# Mutating a helical minibinder against a Holliday junction resolvase

A protein surface that mixes hydrocarbon with charge poses a double problem: a binder must cover the nonpolar side chains without stranding polar groups away from water. The target here, the Holliday junction resolvase of Acidiplasma, presented such a surface, with aliphatic and aromatic residues alongside aspartates, arginines and serines.

Target sequence: MNGSIYERELLNILSGNIKTIEKIGKNLDPVSRDILYSLISKPFYVSRTAGSFGADLISLRDDYSMVIEVKSSEREQLTFSESSGVKQEQAIKLNNRCINSGLFITYAYRLKGVKGDPWRFFSIESDKNYTGRMRGLYELLPKQEITKNGNFILKWHKGLPLIKLIDYLNS

Starting binder, 82 residues: SLEEEVLEAIEELREAMGEGGEEFYQNAMNLLSAIIASAQESDDGLSEEEIQQMLEEFLSLLLEMLRAMQEQQEAEEAAAAQ

In silico complex, binder last:
């Protein structure tokens, strides 16, 4: 019931699926809805089969490319620890693979039960020097924080809203 | 080889995009590098079959993009001819 449903939801949003965009959009103000609907005319090409690579989605377009890890929760925070079901060690390995290849990981956090825009986006701090449009995207994305115990944490309300991300990508 | 087919698709997309294609080319090459690097990780390295599957899936996505760009180009040429 679960993470795969939200992976599909995000894939359908980014690829411009009209039914999914209309469903998300009906609870948005008109300006936000127009921004969301721009994905219908300027979509990404998205694959769910990046799982062997270690991420959930790969999203390609002529201007931006994203490697996306999808997280969902009923809570407004997600701590990377073995007790939370999110392994920080695995997240570090994926992040390093991306950074070493000139990429960066994007975390897409879906909060369950939210009216309006339920998606927030993050990246992980990197000392890589990105260039061009990808540098702009990296700098736009909030970075995940660290708890006092040293664990990575995603705070949903501190992430970049999907609507803001689309506005940036389609401007 | 499959890696060569991926490279050909990336190059065709780069050319089809024109002046904007260089940034796409860099992003696609970085992703190809990441896929190959995942094969070489000592602890969690992918099997040859898994690497081939990832390359097949990446190629499929690139060819979908290429077909869409070719269709757009053909539509624009048809409109201009009218």
């Amino acid at each position: 019931m679960n993470g795969s449903i939200y992976e599909r939801e995000l894939l359908n949003i980014l690829s411009g699926n009209i039914k999914t965009i209309e469903k998300i959009g009906k609870n948005l103000d008109p300006v936000s809805r127009d921004i969301l609907y721009s994905l219908i005319s300027k979509p990404f090409y998205v694959s769910r089969t990046a799982g062997s690579f270690g991420a959930d989605l790969i999203s390609l377009r002529d201007d931006y490319s994203m490697v996306i890890e999808v997280k969902s929760s009923e809570r407004e925070q997600l701590t990377f620890s073995e007790s939370s079901g999110v392994k920080q060690e695995q997240a570090i390995k994926l992040n390093n693979r991306c950074i070493n290849s000139g990429l960066f990981i994007t975390y897409a956090y879906r909060l369950k039960g939210v009216k309006g825009d339920p998606w927030r986006f993050f990246s992980i701090e990197s000392d890589k020097n990105y260039t061009g449009r990808m540098r702009g995207l990296y700098e736009l994305l909030p970075k995940q924080e660290i708890t006092k115990n040293g664990n990575f944490i995603l705070k949903w309300h501190k992430g970049l809203p999907l609507i803001k991300l689309i506005d940036y990508l389609n401007s | 080889s499959l890696e060569e087919e991926v490279l050909e698709a990336i190059e065709e997309l780069r050319e089809a995009m024109g002046e904007g294609g260089e940034e796409f080319y860099q992003n696609a090459m970085n992703l190809l590098s990441a896929i190959i690097a995942s094969a070489q990780e000592s602890d969690d390295g992918l099997s040859e079959e898994e690497i081939q599957q990832m390359l097949e899936e990446f190629l499929s996505l690139l060819l979908e993009m290429l077909r869409a760009m070719q269709e757009q180009q053909e539509a624009e040429e048809a409109a201009a001819a009218q």

All structures and binding outcomes below were computed rather than measured. Each variant was made from the best design so far, the incumbent, and compared with it. Mutations always refer to the binder, and target residues are marked as such.

## L31R and E41D

With L31R and E41D, the binder was predicted to bind far less readily. L31, on helix 2, had rested against target I58, while loop residue E41 formed a salt bridge with target R97. The variant could not be placed reliably. Burying arginine among hydrocarbons was a plausible cause, although the shorter acid may have contributed.

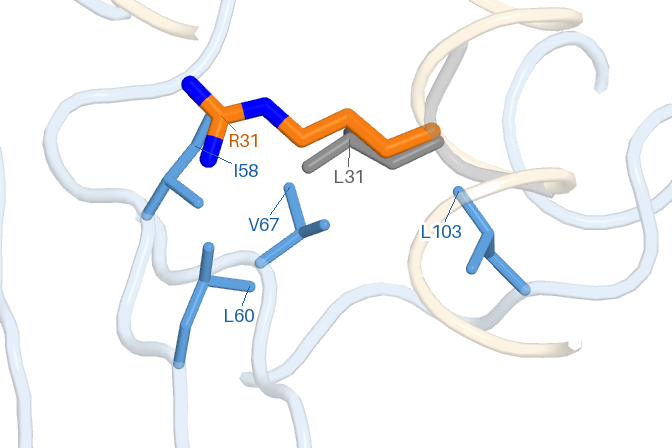
L31R overlaid on the incumbent's pose, with the old side chain gray, the new one orange, and target I58, L60, V67 and L103 blue. These views use one predicted model apiece and draw its polar contacts as dashes; the text counts only contacts that most of the models share.

## F24I and L62F

F24I and L62F greatly weakened predicted binding. F24 had lain against target D62, and L62, on helix 3, had only grazed target L60. No dependable complex emerged, so losing one aromatic ring could not be distinguished from adding the other.

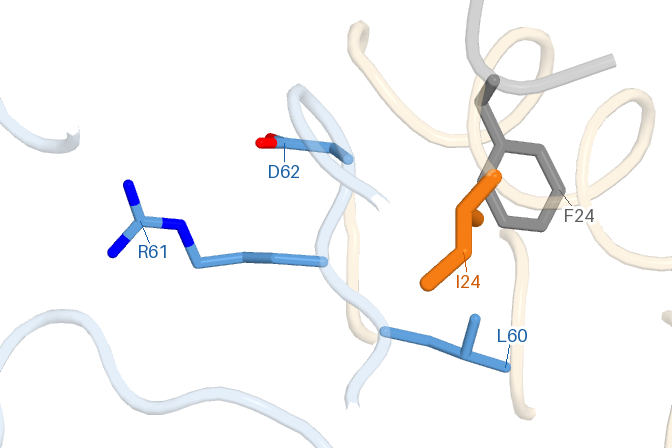
F24I beside target L60, R61 and D62.

## N30I and E57T

The N30I/E57T variant was computed to be strongly affinity-lowering. I30 stayed against target G102 and L103, but lost asparagine's contact with target S101 and its hydrogen bond to the target G102 backbone, which a hydrocarbon side chain cannot make. Binder E23 and A34 also lost hydrogen bonds. Position 57 remained marginal, making N30I the likelier cause.

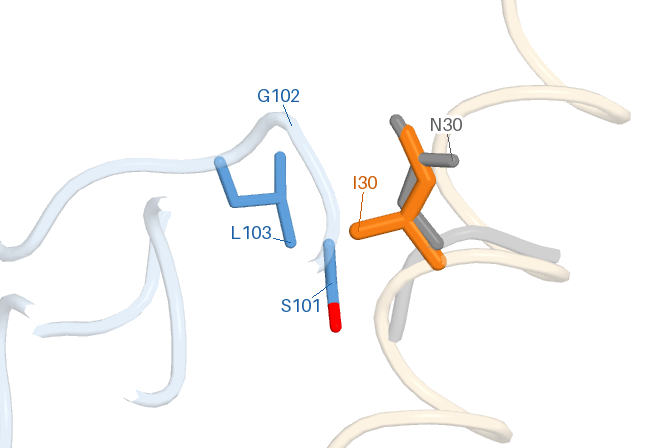
N30I beside target S101, G102 and L103.

## L31A and S38G

The modelled outcome of L31A and S38G was a large loss of binding. L31 had met target I58, and S38 had brushed target R97; the variant had no trustworthy placement. Alanine may have left a cavity, while flexible glycine may have loosened helix 2.

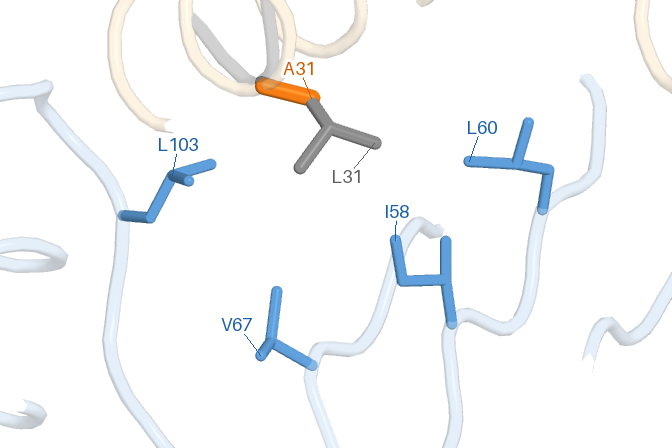
L31A overlaid on the incumbent's pose, with target I58, L60, V67 and L103.

## M17R and L31F

The M17R/L31F mutant was expected to bind far less avidly than the incumbent. Yet R17, on helix 1, gained a salt bridge to target D62, and F31 reached target F53 and L103 as well as I58. Binder E23 lost its contact with target G132 and its hydrogen bond to target M134. The ring may have shifted the helix, but the contacts did not readily explain so large a loss.

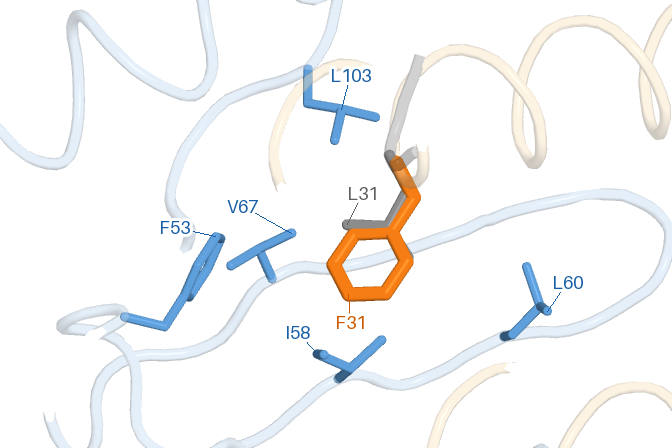
L31F among target F53, I58, L60, V67 and L103.

## Q53E and L61I

In predicted binding, Q53E with L61I was an improvement over the incumbent. Both lay on helix 3, where position 53 made no persistent target contact before or after. I61 retained target Y45 and S47 but released V46 and L60. Elsewhere, binder F24 gained target L60, and binder S38 and L46 gained target F53, although binder E23 and A68 lost contacts. The β-branched isoleucine may have let the helices settle differently, but neither mutation was tested alone. Both were carried forward in the new incumbent.

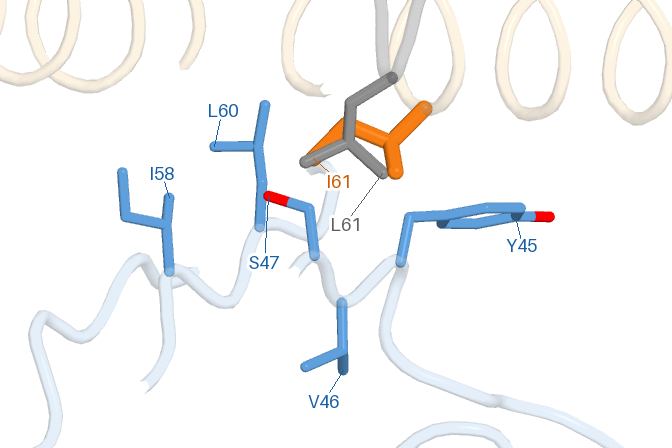
L61I beside target Y45, V46, S47, I58 and L60.

## E23I and E41V

Carrying E23I and E41V, the binder was predicted to engage the target much less readily. E23, on helix 2, had formed a salt bridge and a backbone hydrogen bond with target R133, and E41 had paired with target R97. The replacements still touched these arginines but could not complement their charge, which probably explained the loss.

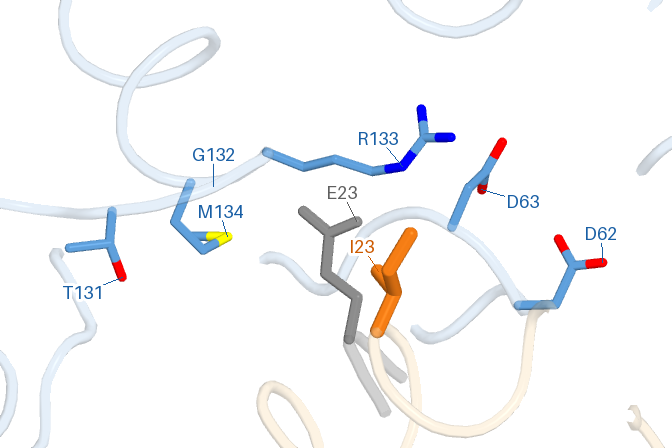
E23I near target D62, D63, G132, R133 and M134.

## M54F and L62E

M54F and L62E sharply weakened modelled binding. Flexible M54, on helix 3, had fitted against target T49, A50 and F53, while L62 skimmed target L60. No reliable arrangement was found. A rigid ring may have crowded the first site, or glutamate may have disrupted nonpolar packing at the second.

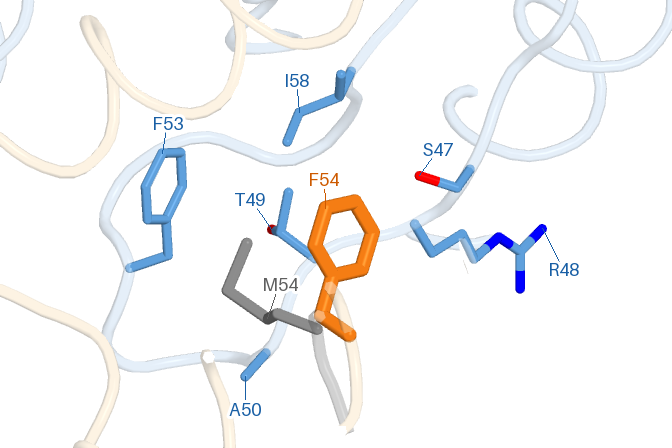
M54F overlaid on the incumbent's pose, with target T49, A50, F53 and their neighbors.

## F24V and A37I

The F24V/A37I variant was predicted to lower affinity greatly. F24 had spanned target L60 and D62, and A37 had lightly touched target R97 and S101. With the new geometry uncertain, both insufficient reach at 24 and excess bulk at 37 remained possible; β-branched residues also tend to suit helices less well.

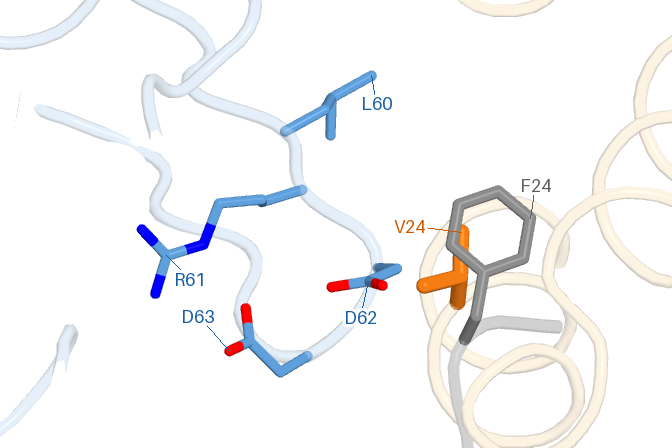
F24V beside target L60, R61, D62 and D63.

## F58M and I61V

The computed result of F58M and I61V was a large drop in binding. Position 58 lost its faint contact with target L60. V61 kept target Y45 and S47 and added L60, while binder F24 lost touch with that leucine. Shrinking two neighboring side chains perhaps disturbed the packing around it.

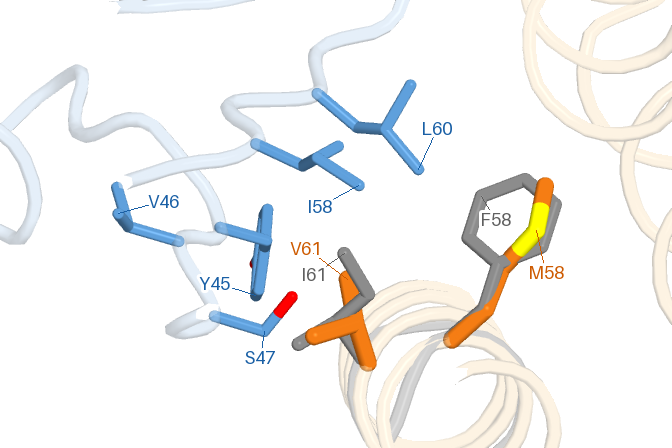
I61V and F58M with target Y45, V46, S47, I58 and L60.

## F24G and E50K

The F24G/E50K mutant was expected to bind much less avidly than the incumbent. Glycine removed the ring that had covered target L60 and D62. Lysine reversed the charge of a helix 3 residue that had touched target A50 and hydrogen-bonded to target S52. Either change could explain why no credible complex was obtained.

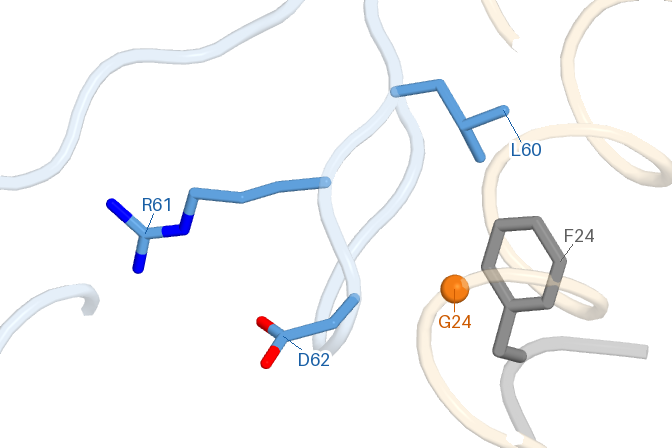
F24G overlaid on the incumbent's pose, with target L60, R61 and D62.

## L46V and M65L

For predicted binding, L46V with M65L was a long step backward. Loop residue L46 had leaned on target S52 and F53, whereas valine, apparently too short, made no lasting contact. On helix 3, L65 kept target Y45 but exchanged target R61 for L60. Hydrogen bonds from binder A34 and E50 to target S101 and S52, respectively, also disappeared.

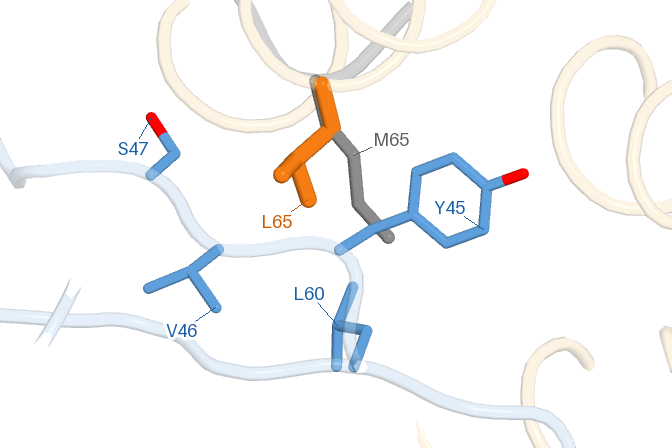
M65L with the old binder overlaid on the new pose, beside target Y45, V46, S47 and L60.

## E41D and L62V

With E41D and L62V, the binder was modelled as binding far less readily. D41 preserved the salt bridge to target R97, V62 still grazed target L60, and changes elsewhere were modest. The contacts did not explain this result.

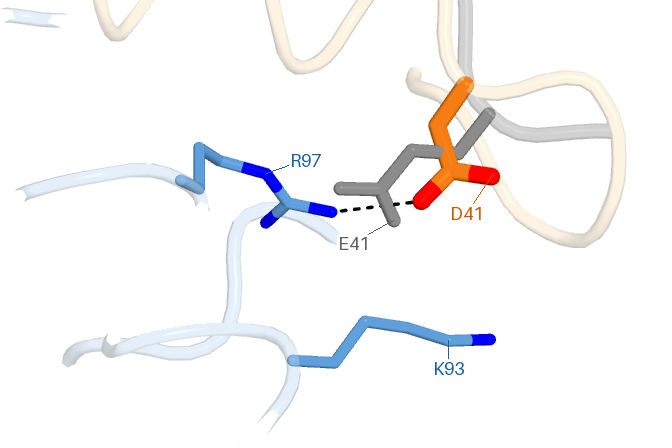
E41D beside target K93 and R97.

## L46S and E50L

L46S and E50L severely weakened predicted binding. Serine removed the hydrocarbon that had met target S52 and F53, and leucine could not reproduce glutamate's hydrogen bond to target S52. The variant's position was unresolved, but exchanging polar and nonpolar character probably mismatched this target loop.

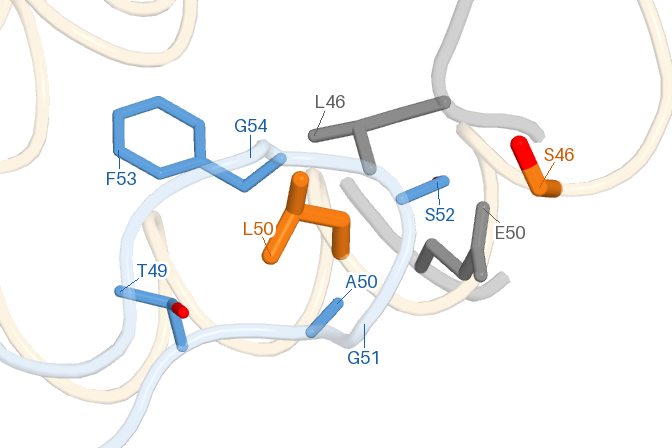
E50L and L46S overlaid on the incumbent's pose, along target T49 to G54.

## G20R and A34L

The G20R/A34L variant was predicted to be affinity-enhancing. Both mutations lay on helix 2. G20 had made no stable contact, whereas R20 formed salt bridges with target D62 and D63, despite approaching the like charges of target K42 and R133. A34 had offered a backbone hydrogen bond to target S101; L34 instead nestled among target F53, V67, R97, C98, S101 and L103. Binder S38 also gained a hydrogen bond to target R97. Charge pairing and fuller nonpolar burial may both have helped, and the mutations were kept together.

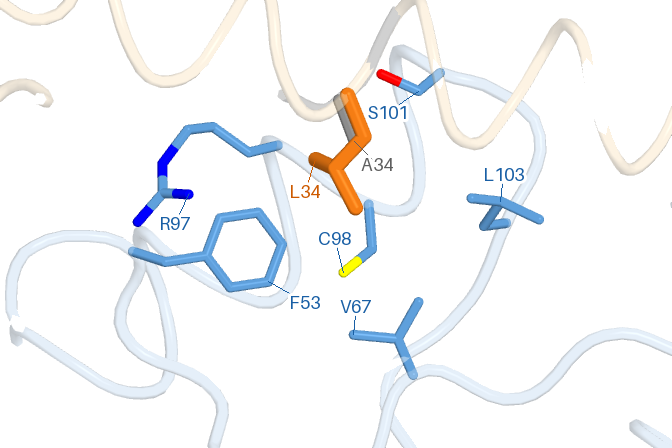
A34L among target F53, V67, R97, C98, S101 and L103.

## The resulting design: G20R, A34L, Q53E and L61I

The best design overall combined these four mutations and was predicted to bind far better than the starting binder, with a confidently modelled interface.

Final sequence: SLEEEVLEAIEELREAMGERGEEFYQNAMNLLSLIIASAQESDDGLSEEEIQEMLEEFLSILLEMLRAMQEQQEAEEAAAAQ

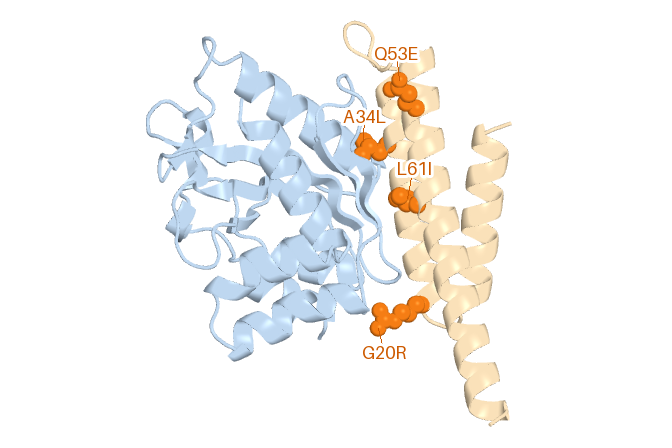
The final complex, with the target pale blue, the binder pale orange, and side chains that differ from the start as orange spheres.

## What this target wants from a binder

The predictions favored a closely fitted nonpolar center. On helix 2, this meant phenylalanine at 24 against target L60 and D62, and leucines at 31 and 34 over the patch containing target F53, I58 and L103. Binder L46 and M54 also covered target F53, while binder I61 and M65 met target Y45.

Around that center, they favored complementary polar groups: arginine at 20 for target D62 and D63, glutamates at 23 and 41 for target R133 and R97, asparagine at 30 for the target G102 backbone, and glutamate at 50 for target S52.

Because mutations came in pairs, each individual preference remained an inference. Within that limit, the predictions argued against replacing those polar partners with hydrocarbon, shrinking F24 or L46, and changing the size or charge of L31 or even the barely contacting L62.